A tyrosine on one of the target's helices is the landmark of this site, offering a broad aromatic face and a hydroxyl group that can form hydrogen bonds. Nearby lie a phenylalanine in a loop and a strand of aliphatic residues. The target is an Asp23 family protein from Corynebacterium, and its partner is a helical minibinder of 94 residues. All structures and binding effects described here come from computation, and none has been measured.

Target sequence: MATLSLDTAQELVESVQAVPGVHSMHAGRFGEVALLYPKQRVQGVRFLSSRESAFEVDIVASFDAGNLYELANQVRELATSALSKEDIDLPVRVVIADIAAEDER

Starting binder: MDEKKKDKDLKKLAKMLKALLKFAKQLFKQPDGDEDWDNFENIFKMLRRKQKEFVKEIKKKKKGKDGKKLIKKAEILIKLIENFIKDLIEALNQ

Backbone model:
Amino acid sequence: MATLSLDTAQELVESVQAVPGVHSMHAGRFGEVALLYPKQRVQGVRFLSSRESAFEVDIVASFDAGNLYELANQVRELATSALSKEDIDLPVRVVIADIAAEDER
Amino acid sequence: MDEKKKDKDLKKLAKMLKALLKFAKQLFKQPDGDEDWDNFENIFKMLRRKQKEFVKEIKKKKKGKDGKKLIKKAEILIKLIENFIKDLIEALNQ
């Protein structure tokens, strides 16, 4: 029953997209990576609830990103901080799901 | 239509393959702890998928005469990426 407030989820996604090397949030192959709220959804983040309870963040890296380990760790730190703000102690899984073309999306 | 668009597409392909090679080399850095191993696995899966996509794209672009020099560069890059992926598979299985 872990939940994240809409405000915290939106702030997290904004912060992640501001990290150099992050092109955009990735919604999964079928749009399944999102948090759902009564009037909207926040793409690119979700709770995993099966055997490995975790919080997942999916991003698209820019083709000119620097070190991907550092990128993933920066995103992980932002998500961990957001969860801690709401007393959620879950491991964070960062997925770099794709690489963006140069000047596009 | 085909010649100038094909040249632009081939240059973009080469740029993306150079990026993939750069990222593959980064994965040879020894993972440090569980978080780095999660990162390794996720990035590796993405690199494998993208490498396969670009192999298909190269095969499509080879049927034309134009851009042979760029296609040859793309093939060299793809082979380098394949070698790195094989080394990463060995590292992942340890």

At the outset, the binder's first helix lays Met16, Ala19 and Phe23 against target Phe63, while Lys22 and Gln26 form hydrogen bonds to the backbone of the same loop. On its second helix, Asn39 and Phe40 meet target Tyr69, and Ile43 and Met46 cover Ile96. Substitutions are always in the binder, and each mutant is built from and compared with the current lead, initially this starting design.

For Ala14Gly, Gln26Asp and Leu80Thr together, the prediction is a large loss of binding. Gln26 bonds to the backbone of target Gly66 and Leu68, whereas the shorter, charged aspartate finds no stable partner. Thr80 picks up target Leu68, but the first helix gives up contacts with Phe63, Ile99 and Glu104. Position 14 is off the interface, though glycine may weaken its helix. The blame cannot be assigned to one substitution, and the mutant is set aside.

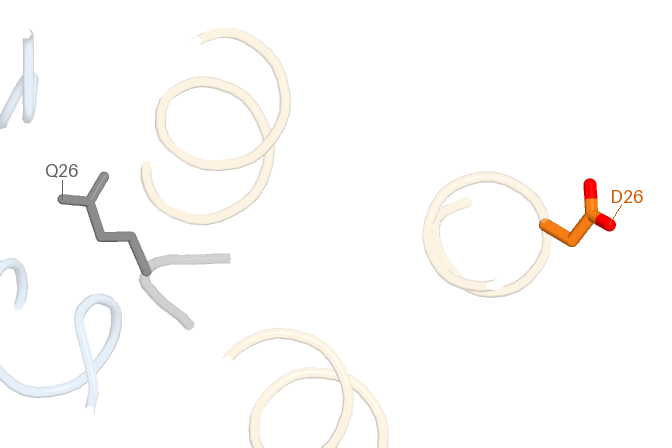
Gln26Asp, with the old binder overlaid on the new pose, the old side chain gray and the new one orange; target residues, blue in these close-ups, are too distant to appear. Only one of the repeated predictions is pictured each time, with dashes for its possible hydrogen bonds; the text follows the consensus of the predictions, so the two can differ.

The modelled grip of the Met16Arg, Leu27Phe mutant is looser than before. Met16 rests on target Phe63, Ile99 and Ala101, and Leu27 on Tyr69, but neither replacement keeps a steady contact. A charged arginine is plausibly a poor substitute on so nonpolar a patch. The binder shifts, and a new salt bridge from its Asp36 to target Arg76 is not enough to compensate.

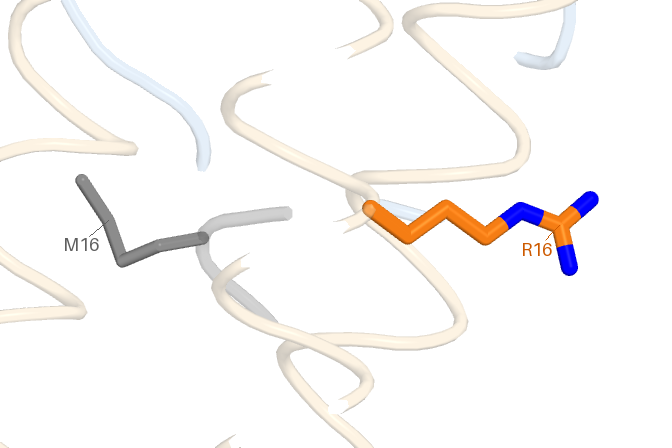
Met16Arg, with the old binder overlaid on the new pose and no target residue within drawing range.

In the presence of Lys22Arg and Gln26Asp, predicted binding appears essentially unaffected. Both positions give up their hydrogen bonds to the target's loop backbone. The binder again moves, bringing its Glu35 to target Pro91 and Val92 and its Asp36 to Arg76, which may offset the loss. Asp26 is thus tolerable in this setting, but the current lead stays.

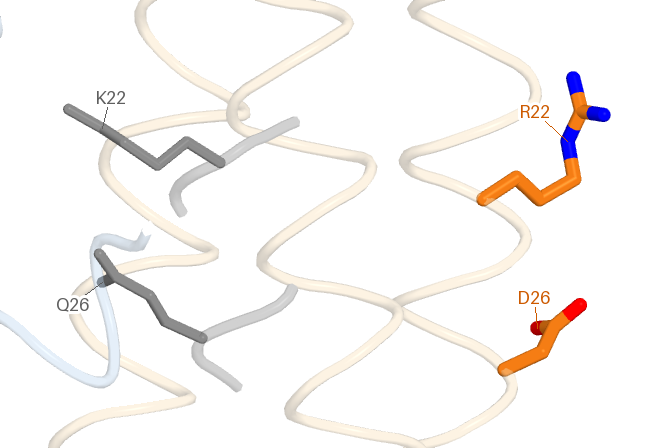
Lys22Arg and Gln26Asp, with the old binder overlaid on the new pose and no target residue near enough to show.

With Glu35Lys and Asn39Gln, the binder is expected to suffer a steep drop in affinity. In the current lead, Glu35 lies against target Arg76, while Asn39 touches Tyr69 and bonds to Asn73 and Arg76. The mutant cannot be placed reliably, so its contacts are unknown. Repulsion between Lys35 and the target arginine is a reasonable but unproven explanation.

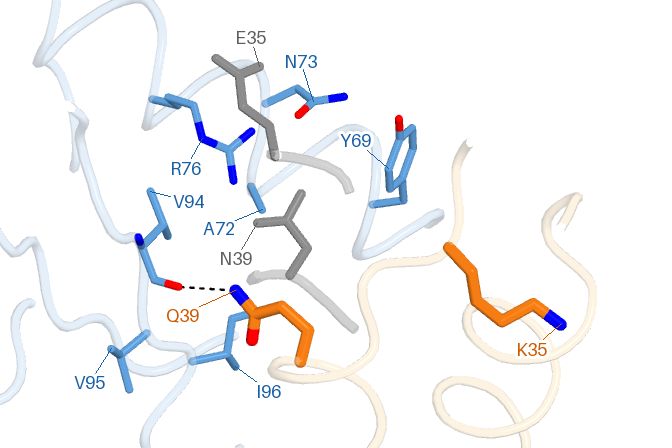
Asn39Gln and Glu35Lys, shown with target Tyr69, Ala72, Asn73, Arg76, Val94, Val95 and Ile96.

The binder bearing Leu20Phe and Asn42Ser is predicted to stick far less well than the current lead. Asn42 bonds to target Arg93 and the backbone of Val94, and leans on Val95. Serine, apparently too short, only grazes this strand. Leu20 just brushes target Ile99, and Phe20 has no lasting contact. The binder's third helix reaches the target in a shifted pose, yet the mutant is discarded.

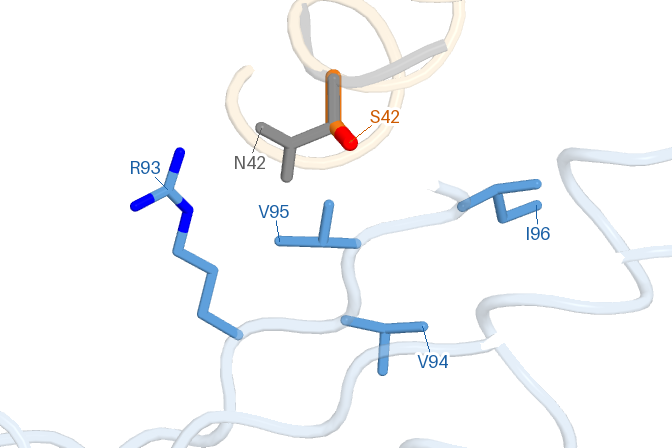
Asn42Ser, shown with target Arg93, Val94, Val95 and Ile96.

Combining Lys22Arg, Gln26Asp and Asn39Gln increases computed affinity. Arg22 and Asp26 again make no steady contacts, and since that pair alone is neutral, the improvement can be attributed to Gln39 in this background. Glutamine is one methylene longer than asparagine. It keeps target Tyr69 and Arg76, lets go of Asn73, and reaches Ala72 and the backbone of Val94, linking the target's helix to its strand. This also points to Lys35 as the likelier cause of the earlier loss.

The mutant becomes the current lead, in a new pose. First-helix contacts fall away, binder Ile43 gains target Tyr69, and binder Leu47 gains Leu68. The second and third helices now form the binding face.

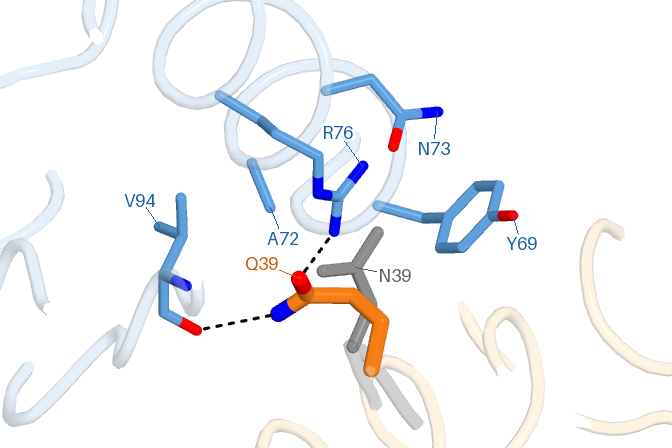
Asn39Gln, shown with target Tyr69, Ala72, Asn73, Arg76 and Val94.

For Met46Phe with Asp87Ala, the prediction is no real change. Met46 lies along target residues Ile96 to Ile99, and phenylalanine covers the same stretch while also reaching Leu68. Ala87 loses the aspartate's hydrogen bond to target Asn67 and most of its contact with Tyr69, but removes a negative charge close to Glu70. Gains and losses may cancel, and neither substitution is kept.

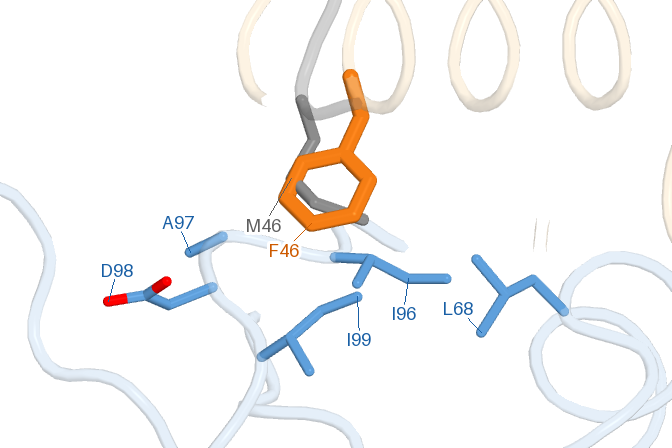
Met46Phe, shown with target Leu68, Ile96, Ala97, Asp98 and Ile99.

The modelled grip of the Ile43Leu, Met46Phe mutant is much looser than that of the current lead. Phe46 makes the same contacts as in the preceding mutant, so suspicion falls on Leu43, alone or crowded by the new ring. Isoleucine spans target Leu68, Tyr69 and Ile96, while leucine, branching one carbon farther out, misses Ile96. Binder Gln39 also loses its bond to the target backbone, and Leu47 its hold on Leu68. Shape seems to matter here even when size and hydrophobicity are conserved.

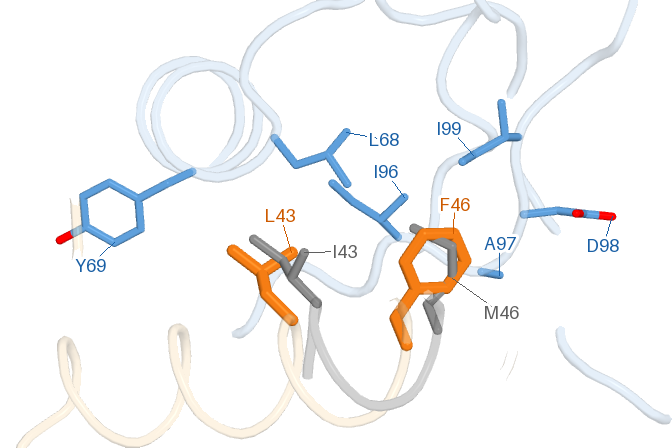
Met46Phe and Ile43Leu, shown with target Leu68, Tyr69, Ile96, Ala97, Asp98 and Ile99.

With Phe23Trp and Met46Val present, predicted binding appears enhanced. Position 23 has no steady contact before or after. Valine covers less than methionine, retaining only target Asp98 and Ile99, but binder Lys50, one helical turn away, now lies against Phe63 and Ile99 and bonds to the Ile99 backbone. The smaller neighbor may let the lysine settle in, although an indirect effect of Trp23 cannot be excluded. Both substitutions pass into the current lead.

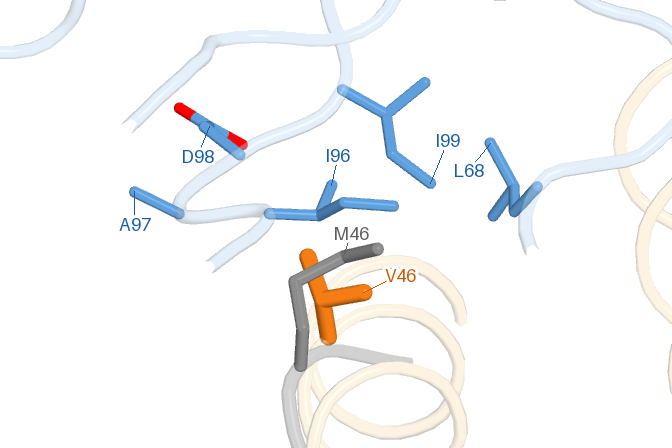
Met46Val, shown with target Leu68, Ile96, Ala97, Asp98 and Ile99.

After Leu47Lys, Ile76Leu and Asn83His, a large loss of affinity is expected. Lys47 still touches target Leu68, but brings a charge to a nonpolar contact. Leu76 lacks the isoleucine's contact with target Phe63, and His83 loses both the asparagine's bond to the Gly66 backbone and its contact with Asn67. The pose shifts, pulling binder Leu80 away from target Gly66 and Leu68. Any of these changes could contribute, and none is retained.

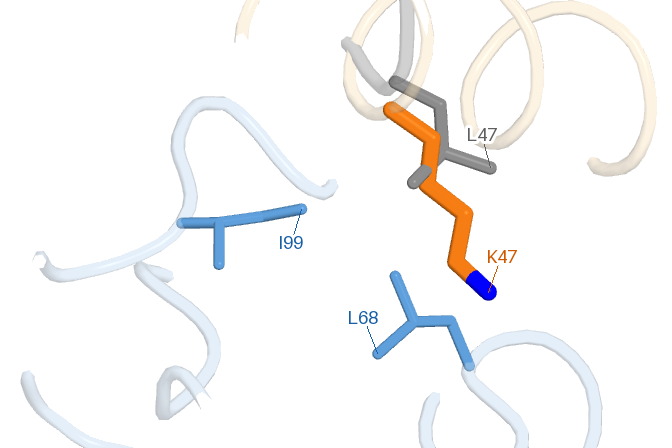
Leu47Lys, shown with target Leu68 and Ile99.

The binder carrying Met16Gln and Asp34Gly is predicted to hold the target better than the current lead. In this pose, neither position has a steady contact before or after substitution. Binder Asp36 now packs against target Tyr69, and binder Asp87 no longer sits close to the like charge of Glu70. Glycine may let the loop holding Asp36 adjust, but the contacts explain the gain only indirectly. This mutant takes over as the current lead.

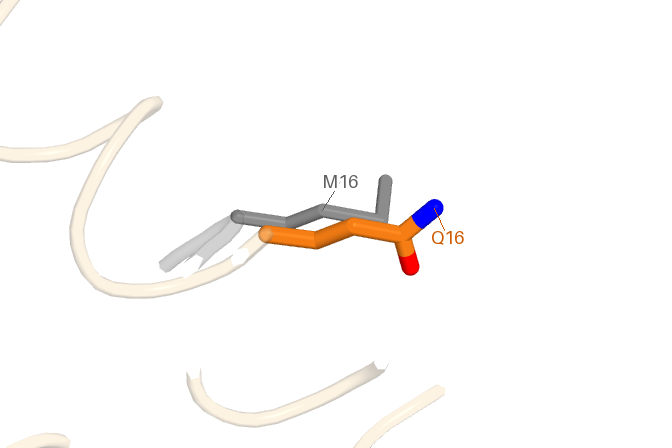
Met16Gln, with no target residue close enough to be drawn.

Ala19Ser with Lys29Asn leaves computed affinity about where it was. Both positions are on the first helix, and neither old nor new side chains engage the target. Binder Asn42 gains a contact with target Val95, and binder Lys73 a salt bridge to Glu104, without evident benefit. The pair is not carried forward.

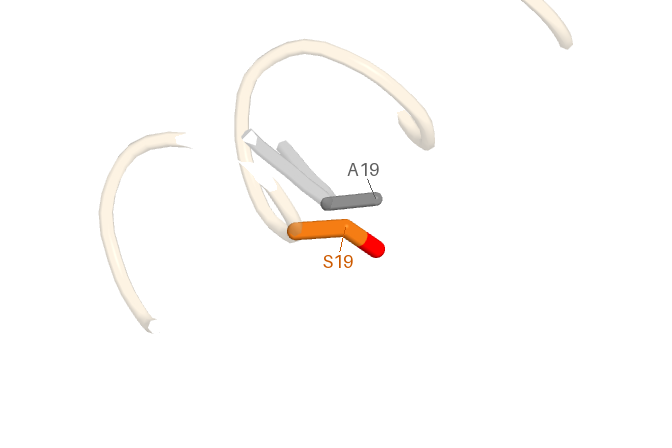
Ala19Ser, with no target residue within drawing range.

For Arg49Leu, Lys73Arg and Ile76Lys, the prediction is a severe loss. Arg49 forms a salt bridge with target Asp98 and bonds to the backbone of Ala97, neither of which a leucine side chain can do. Lys73 and Ile76 both rest on target Phe63, so Lys76 trades a hydrophobic partner of that ring for a charged one. No trustworthy pose emerges, leaving these explanations as inferences from the current lead.

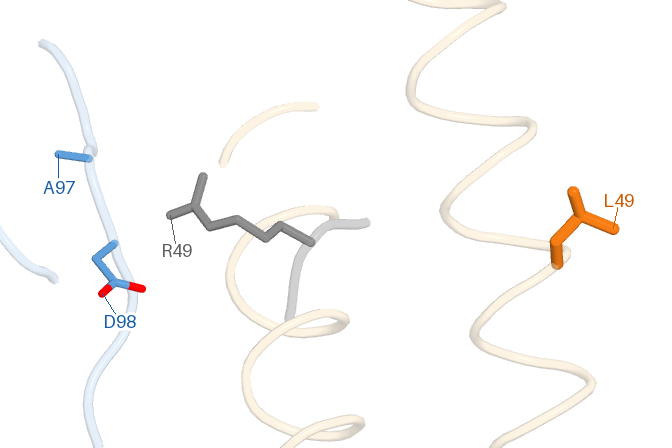
Arg49Leu, with the mutant overlaid on the earlier design's pose, shown with target Ala97 and Asp98.

The modelled grip of the Lys50Tyr, Lys73Phe mutant is far looser than before. Much of the contact pattern survives: Phe73 still meets target Phe63, and Tyr50 still touches Phe63 and Ile99 and bonds to the Ile99 backbone. However, the salt bridge to target Asp98 becomes a hydrogen bond, and binder Asp87 again approaches Glu70. Removing positive charge beside an acidic stretch of the target probably costs more than aromatic packing returns. The current lead keeps both lysines.

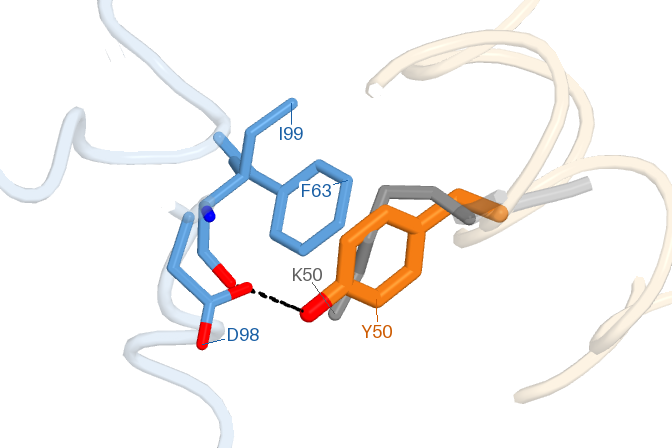
Lys50Tyr, shown with target Phe63, Asp98 and Ile99.

In the presence of Leu17Val and Gln51Ser, predicted binding appears largely unaffected. Neither position touches the target steadily in either form. Binder Leu80 slips off target Ile99, a contact that seems dispensable here, and the current lead is unchanged.

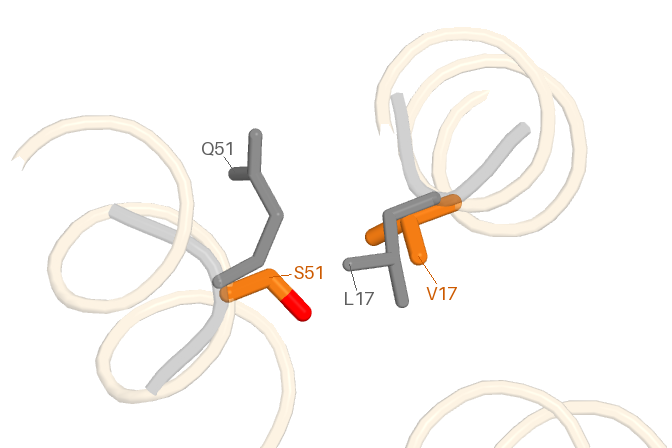
Leu17Val and Gln51Ser, with no target residue near enough to show.

With Asp2Ser, Phe54Val and Glu57Ala, the binder is expected to roughly match the current lead in affinity. These positions lie outside the interface before and after. The salt bridge between binder Lys73 and target Glu104 appears again, once more without a clear advantage, and the substitutions are not adopted.

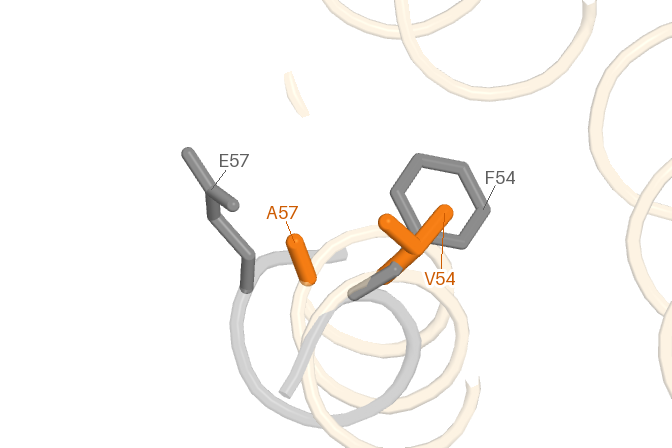
Glu57Ala and Phe54Val, with no target residue close enough to be drawn.

The best design overall carries Met16Gln, Lys22Arg, Phe23Trp, Gln26Asp, Asp34Gly, Asn39Gln and Met46Val. It is predicted to bind far better than the starting design, through a confidently modelled interface.

Final binder: MDEKKKDKDLKKLAKQLKALLRWAKDLFKQPDGGEDWDQFENIFKVLRRKQKEFVKEIKKKKKGKDGKKLIKKAEILIKLIENFIKDLIEALNQ

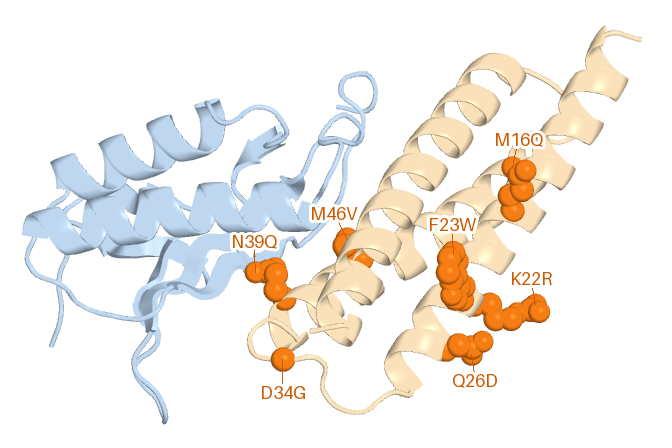
The whole final complex, with the target pale blue, the binder pale orange and side chains that differ from the start as orange spheres.

Against this target, the predictions favor a hydrophobic center supplied by the binder's second and third helices. Binder Ile43 spans target Leu68, Tyr69 and Ile96, supported by Phe40 on Tyr69, Leu47 on Leu68 and a compact Val46 on Ile99. Binder Ile76, Leu77 and Leu80 gather around target Phe63, together with Lys73.

Around that center, the predictions favor polar side chains of suitable reach. Glutamine at binder position 39, the best-isolated improvement, links target Arg76 to the Val94 backbone. Binder Asn42 and Asn83 bond to the target backbone, while Asp36 and Asp87 flank Tyr69. Binder Arg49 and Lys50 supply positive charge for target Asp98.

The changes to avoid, with the caution that each was tested alongside others, are leucine at binder position 43, serine at 42, histidine at 83, lysine at the nonpolar positions 47 and 76, positive charge at 35 near target Arg76, and loss of the basic side chains facing Asp98.